# Antibody Fv edits against a DNA-binding protein

Target, a DNA-binding protein: MNKNDANMKKWMEENIIRGMDAHKITGQSRTAFVSSCNRGIIKPFVTLNLNSESTKPTHLYLKRDLLAYKDHLEQKKKK

Starting Fv, numbered sequentially along each chain: VH: EVQLVQSGAEVKKPGESLKISCKGSGYDFTLYSIGWVRQMPGKGLEWMGIIDPFYDLIRYSPSFQGQVTISADKSISTAYLQWSSLKASDTAMYYCARSTRFNQAMEFWGQGTLVTVSS VL: DIQMTQSPSSLSASVGDRVTITCRASQSIRRDLNWYQQKPGKAPKLLIYAADNLESGVPSRFSGSGSGTDFTLTISSLQPEDFATYYCQQAYNYPLTFGQGTKVEVK

Co-folded model of the target and the binder:
Amino acid sequence: MNKNDANMKKWMEENIIRGMDAHKITGQSRTAFVSSCNRGIIKPFVTLNLNSESTKPTHLYLKRDLLAYKDHLEQKKKK
Amino acid sequence: EVQLVQSGAEVKKPGESLKISCKGSGYDFTLYSIGWVRQMPGKGLEWMGIIDPFYDLIRYSPSFQGQVTISADKSISTAYLQWSSLKASDTAMYYCARSTRFNQAMEFWGQGTLVTVSS
Amino acid sequence: DIQMTQSPSSLSASVGDRVTITCRASQSIRRDLNWYQQKPGKAPKLLIYAADNLESGVPSRFSGSGSGTDFTLTISSLQPEDFATYYCQQAYNYPLTFGQGTKVEVK
Repeated sequence: MNKNDANMKKWMEENIIRGMDAHKITGQSRTAFVSSCNRGIIKPFVTLNLNSESTKPTHLYLKRDLLAYKDHLEQKKKK
Repeated sequence: EVQLVQSGAEVKKPGESLKISCKGSGYDFTLYSIGWVRQMPGKGLEWMGIIDPFYDLIRYSPSFQGQVTISADKSISTAYLQWSSLKASDTAMYYCARSTRFNQAMEFWGQGTLVTVSS
Repeated sequence: DIQMTQSPSSLSASVGDRVTITCRASQSIRRDLNWYQQKPGKAPKLLIYAADNLESGVPSRFSGSGSGTDFTLTISSLQPEDFATYYCQQAYNYPLTFGQGTKVEVK
């Protein structure tokens, strides 16, 4: 693995969150997070659809985006 | 309390340079993007561009690419909009706005900086 | 670039009227449409994000609907403070773009 690939791998391991884990970062229940996604409030960072026969694409989230949404939700609770 | 405070109004002549600022407070400046919006007198809103201060990633509207410079200094939670040579057609109100990457909504706005360019 | 066209460009209405403003995108933007209100001399204020989500502190008389290319902002019963200019903005692709605005005036 060359140095650029190793750096990218490390960055991805630290910053990419799979869809099933995203609610843990936002501090929401799984159901609440899914609702946020269905309403178009939260967007994935990357969407993978390597198997075009599947109707369920794989969504990957950027940790910073999920932390920003958590911060947004906490600001709304204070108000 | 989230606030975006912009630098004061400017009166300039054509050919002069200008750098206006937008200081964010009450939140983690690096978690959000700052967008710039122009409103010419009596006209609508025009998106100029956006900066993600964490990555120092900048995107310009094609209409403004090469016309202005967007930058940020995250150590002081401040974004900037800069001209190297102002034109009379740059006379406008300029807003900064905090946006989220997840829906690109501009939920908090600065008060605006009026820039007047005339001879 | 995605062009956003608002209709009408202006309208006259009375307090209590139901006001409907439409916004059309030049291509599908799914649900990635935001609405703003701007009063003279003031910065814009976010009303609705992601087509139909009401921003915190915005009165419930405001609602949004639509997906794809056609979107609607509705004010169920116009109040005196609602006379303003309204903008839609697509959030689907860069460059982000606004509609030309709809001015809501006293009849």

All structures and binding outcomes reported here were computed, and none was measured.

## 1. Heavy-chain R101T

Heavy-chain R101T, in CDR-H3, outperformed the starting design in silico and became the template. The arginine had formed a salt bridge with target D65, but it also lay close to the positively charged target R64. Threonine hydrogen-bonded to D65 and packed against R64. Relief of charge repulsion probably outweighed the loss of the salt bridge.

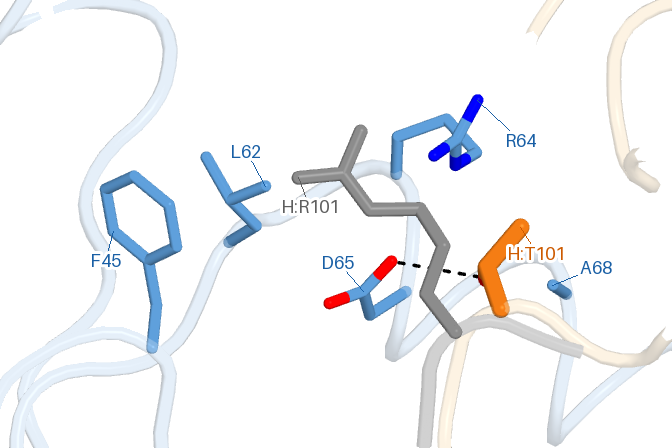
Heavy-chain R101T, with the old side chain in gray, the new one in orange, and target F45, L62, R64, D65 and A68 in blue. Here and below, any dashes link polar atoms that lie close in one sampled model; only those that persist from model to model count as bonds in the text.

## 2. Heavy-chain R98I

Predicted affinity fell with heavy-chain R98I, at the base of CDR-H3. Arginine had hydrogen-bonded to target Q75, whereas the shorter, nonpolar isoleucine made no persistent target contact. Heavy-chain Y32 and N103 also lost hydrogen bonds to the target backbone, which new bonds elsewhere apparently did not offset. The template kept R98.

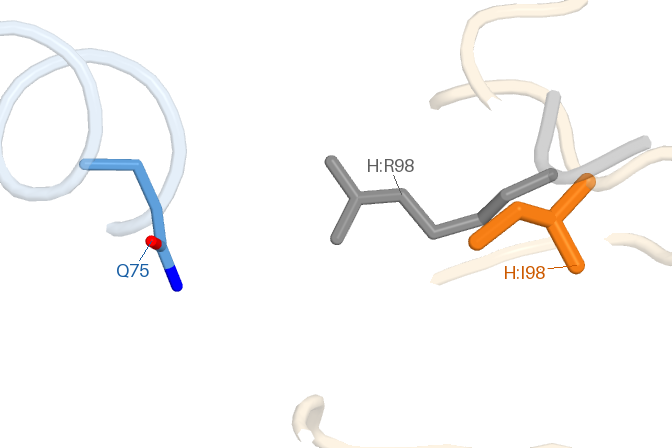
Heavy-chain R98I beside target Q75.

## 3. Heavy-chain F54Q

The CDR-H2 edit heavy-chain F54Q was computed to be strongly unfavorable. Phenylalanine had rested against target R64, and a flexible amide may be a poor substitute for an aromatic face beside arginine. The variant could not be placed reliably on the target, so its contacts were unknown.

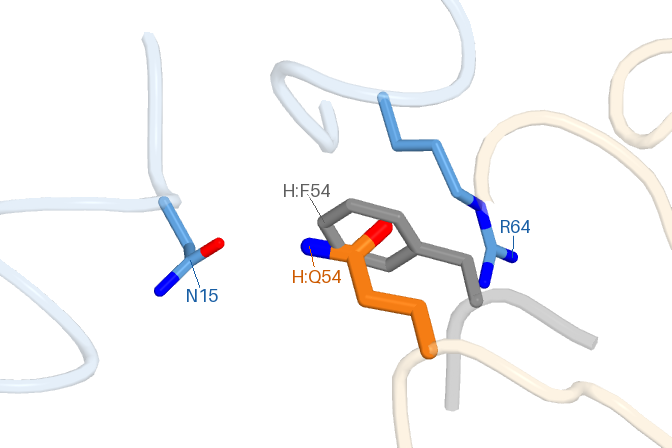
Heavy-chain F54Q with target N15 and R64.

## 4. Heavy-chain T101D

Heavy-chain T101D was predicted to destabilize the complex severely. No dependable binding geometry emerged for comparison with the threonine's contacts to target R64 and D65. Although aspartate might attract R64, it would replace a hydrogen-bond donor with a negative charge beside D65, a plausible source of the penalty.

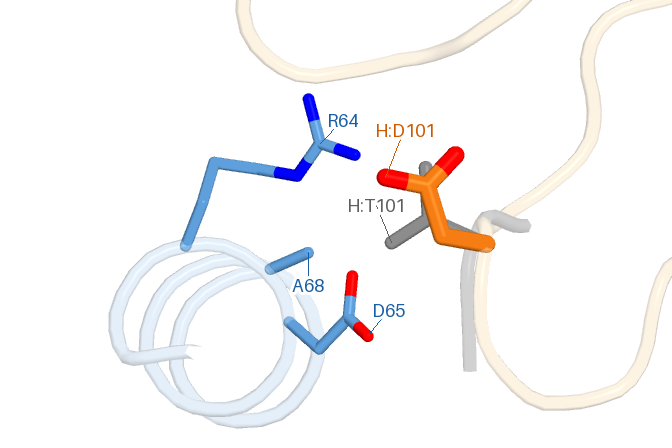
Heavy-chain T101D, superimposed on the template's pose, with target R64, D65 and A68.

## 5. Heavy-chain T101R + F102W

Heavy-chain T101R + F102W, both in CDR-H3, was far inferior by the score. Arginine restored both the salt bridge to target D65 and the like-charge approach to target R64. Tryptophan kept the phenylalanine's packing with target I42, A68, Y69 and H72 and added I41, but heavy-chain L31 and Y55 lost some of theirs. Design 1 suggested that the arginine bore part of the cost, while the effect of tryptophan was not isolated.

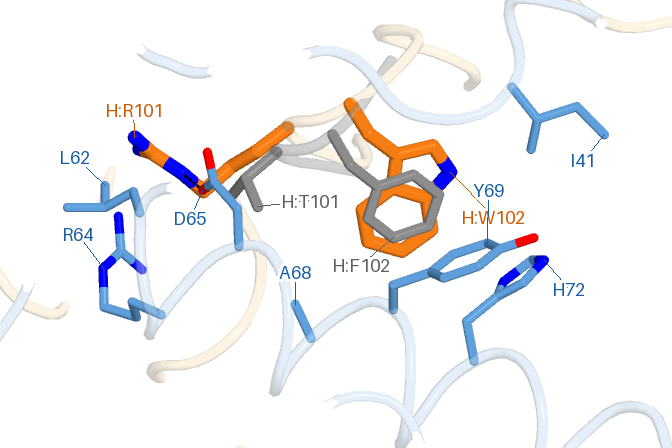
Heavy-chain T101R + F102W among target I41, R64, D65, A68, Y69 and H72.

## 6. Heavy-chain F54V + Y55F

With heavy-chain F54V + Y55F in CDR-H2, predicted affinity fell sharply. In the template, both rings had contacted target R64, and the tyrosine also lay against target W11 and L62. The variant's placement was uncertain. Loss of the ring at position 54, the hydroxyl at position 55, or both could have been responsible.

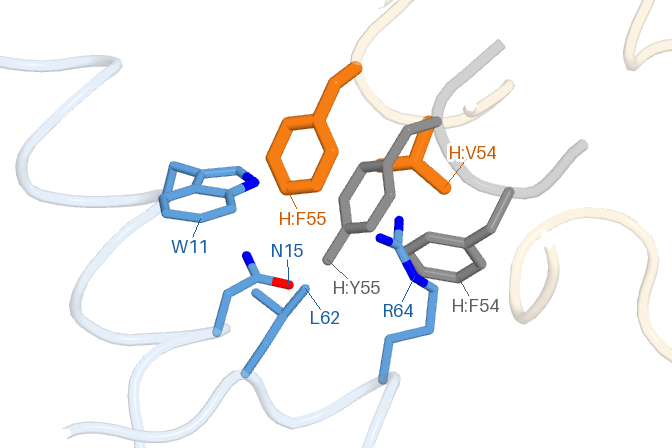
Heavy-chain F54V + Y55F with target W11, N15, L62 and R64.

## 7. Heavy-chain D52S + light-chain D32N

Heavy-chain D52S + light-chain D32N, in CDR-H2 and CDR-L1, underperformed in silico by a wide margin. The aspartates had formed salt bridges with target R64 and K43, respectively, and the variant yielded no trustworthy model of the complex. Neutral side chains presumably complemented these basic residues poorly, although the share of each edit remained unresolved.

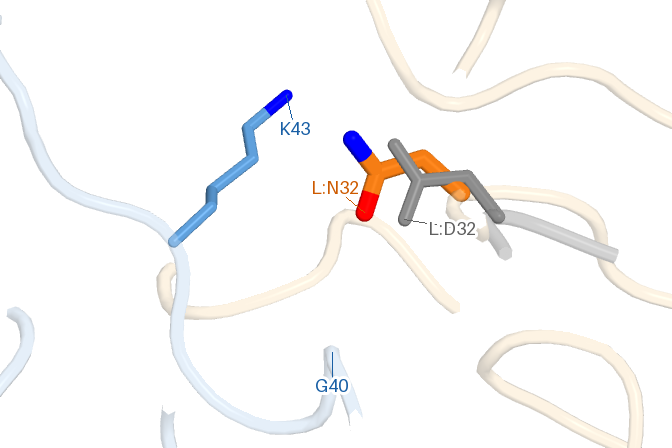
Light-chain D32N with target G40 and K43.

## 8. Light-chain N53F

Light-chain N53F, in CDR-L2, was computed to be highly unfavorable. Asparagine had hydrogen-bonded to both the backbone and the side chain of target R39 while touching target I41. Phenylalanine packed against both residues but could form neither bond, suggesting that nonpolar contact was no replacement for the amide here.

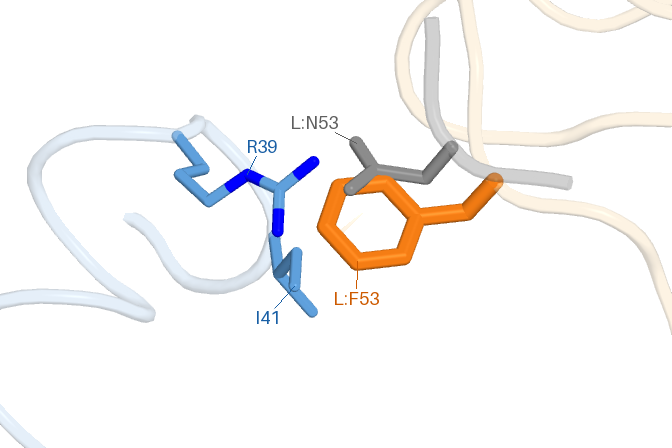
Light-chain N53F beside target R39 and I41.

## 9. Heavy-chain L31V

A large fall in predicted affinity followed heavy-chain L31V in CDR-H1. Leucine had lain along a target helix, contacting R64, A68 and D71. The shorter, β-branched valine may have been unable to span that surface, but its binding mode was too uncertain to confirm this.

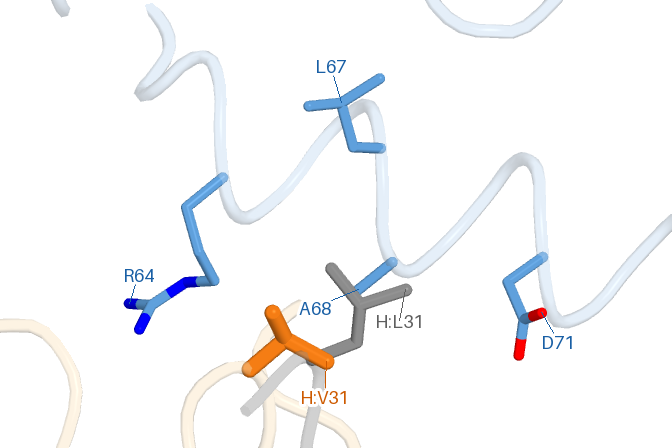
Heavy-chain L31V with target R64, L67, A68 and D71.

## 10. Heavy-chain F54I

Heavy-chain F54I was inferior to the template by the score. Isoleucine only grazed target R64, against which phenylalanine had packed, and heavy-chain Y32, N103 and Q104 lost hydrogen bonds to the target. Hydrophobicity alone thus appeared insufficient at this position.

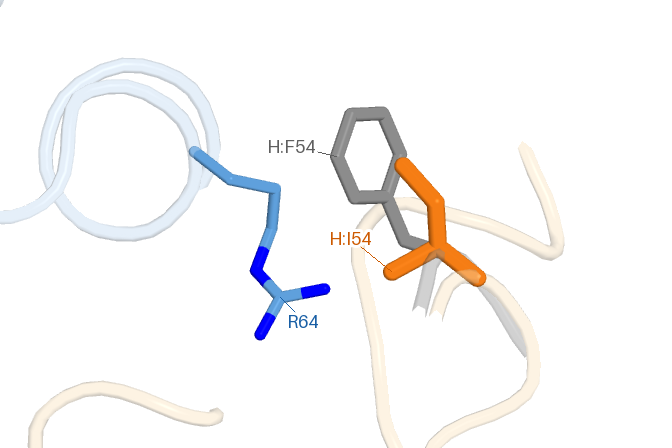
Heavy-chain F54I beside target R64.

## 11. Heavy-chain N103V

In CDR-H3, heavy-chain N103V was predicted to destabilize the complex. Valine preserved packing with target I41 but lacked the asparagine's hydrogen bond to that residue's backbone, a likely cause of the decline. Heavy-chain T30 and L31 also lost contacts, although heavy-chain Y55 and T101 gained hydrogen bonds. The template still carried only heavy-chain R101T.

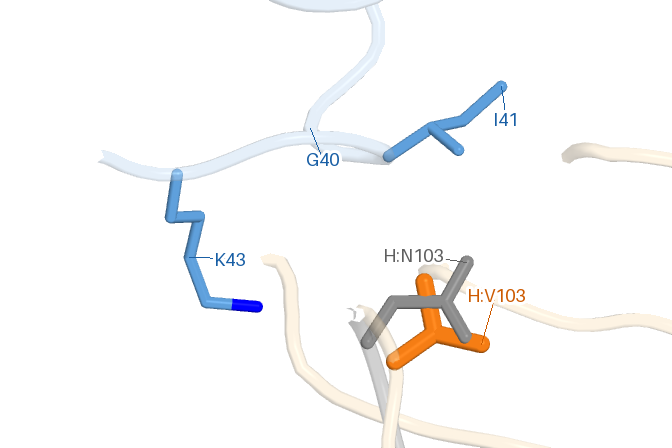
Heavy-chain N103V with target G40, I41 and K43.

## 12. Heavy-chain F54W

Predicted affinity rose with heavy-chain F54W, which entered the template. Like phenylalanine, tryptophan packed against target R64. Heavy-chain T101 gained a hydrogen bond to R64, while heavy-chain T30 and L31 lost their contacts with it. Light-chain D52 gained a salt bridge to target R39, and light-chain R31 met target G40. Taken with the glutamine, valine and isoleucine variants, this suggested that a broad aromatic face best suited the flat, cationic group of R64.

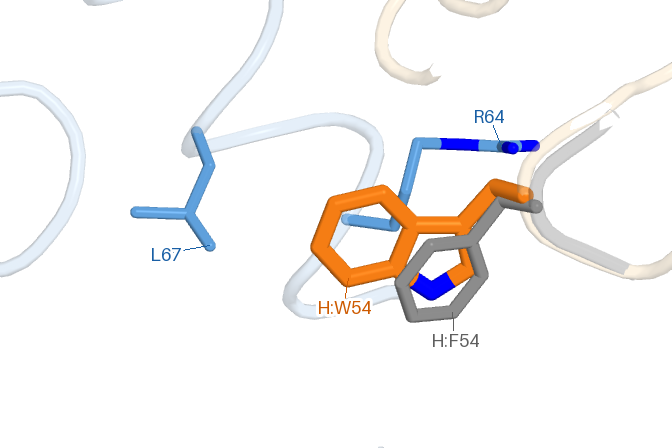
Heavy-chain F54W with target R64 and L67.

## 13. Heavy-chain E107D

Heavy-chain E107D, in CDR-H3, was computed to be favorable and was carried forward. Glutamate had hydrogen-bonded to target H72, which the shorter aspartate scarcely reached. Heavy-chain Y32 gained packing with target D71, but the contacts did not clearly explain the improvement.

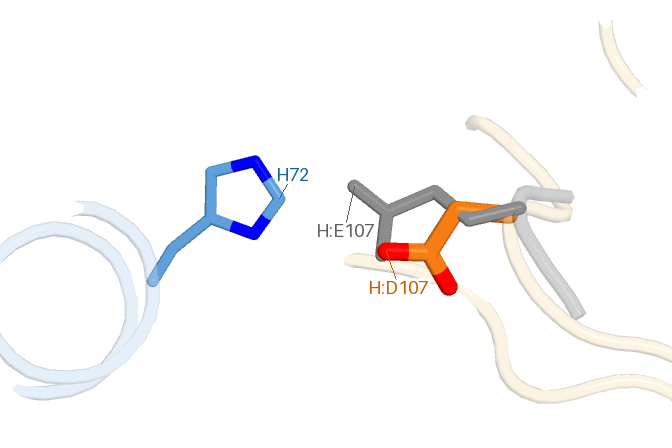
Heavy-chain E107D beside target H72.

## 14. Light-chain R31W

Light-chain R31W, in CDR-L1, underperformed the template in silico and was not retained. Arginine had packed against target R39 and hydrogen-bonded to its backbone, whereas tryptophan rested on target G40 instead. As in design 8, exchanging a hydrogen bond to this loop for aromatic bulk appeared costly.

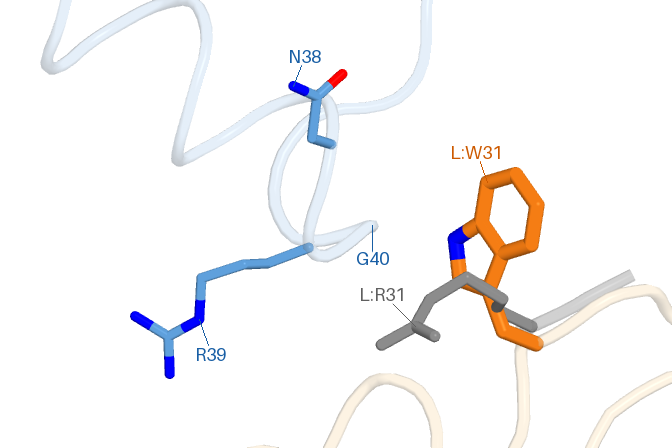
Light-chain R31W with target N38, R39 and G40.

## 15. Heavy-chain S99I + light-chain Y49F

Heavy-chain S99I + light-chain Y49F was superior by the score, and both edits were kept. Neither serine nor isoleucine at the CDR-H3 position made lasting contact with the target. The light-chain framework ring packed against target I41 with or without its hydroxyl. Heavy-chain N103 gained packing with target K43, while light-chain R31 came near the like-charged target R39. These changes offered no clear explanation, and neither edit could be credited alone.

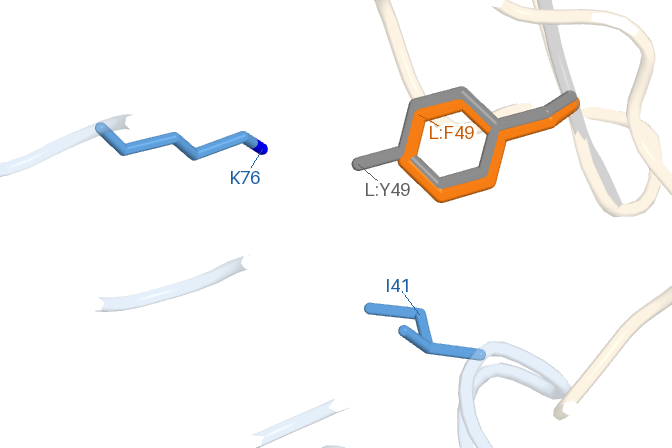
Light-chain Y49F with target I41 and K76.

## Final design and target preferences

The best design combined heavy-chain F54W + S99I + R101T + E107D with light-chain Y49F. It greatly outperformed the starting Fv in silico, and its interface was predicted with confidence.

Final Fv: VH: EVQLVQSGAEVKKPGESLKISCKGSGYDFTLYSIGWVRQMPGKGLEWMGIIDPWYDLIRYSPSFQGQVTISADKSISTAYLQWSSLKASDTAMYYCARITTFNQAMDFWGQGTLVTVSS VL: DIQMTQSPSSLSASVGDRVTITCRASQSIRRDLNWYQQKPGKAPKLLIFAADNLESGVPSRFSGSGSGTDFTLTISSLQPEDFATYYCQQAYNYPLTFGQGTKVEVK

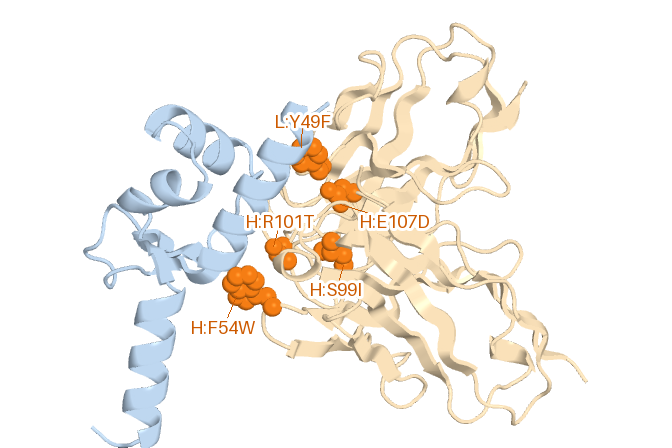
The final complex, with the target in pale blue, the binder in pale orange, and side chains that differ from the start as orange spheres.

The predictions favored surrounding target R64 with an acidic side chain at heavy-chain 52, aromatic rings at heavy-chain 54 and 55, and a small, neutral, polar residue at heavy-chain 101. Tryptophan was the best residue tried at 54. Along the target helix from L67 to Q75, the preferred design used heavy-chain L31 and F102 for nonpolar packing and heavy-chain Y32 and R98 for hydrogen bonds.

At target R39 to K43, the predictions favored hydrogen-bonding side chains at light-chain 31 and 53 and heavy-chain 103. Light-chain D32 and D52 supplied negative charges opposite target K43 and R39, respectively, and a ring at light-chain 49 covered target I41.

The predictions disfavored either charge at heavy-chain 101, nonaromatic residues at heavy-chain 54, shortening heavy-chain L31, and neutralizing heavy-chain D52 and light-chain D32 together. They also disfavored replacing a side chain that hydrogen-bonded to the target with a hydrophobic one, even where packing was preserved.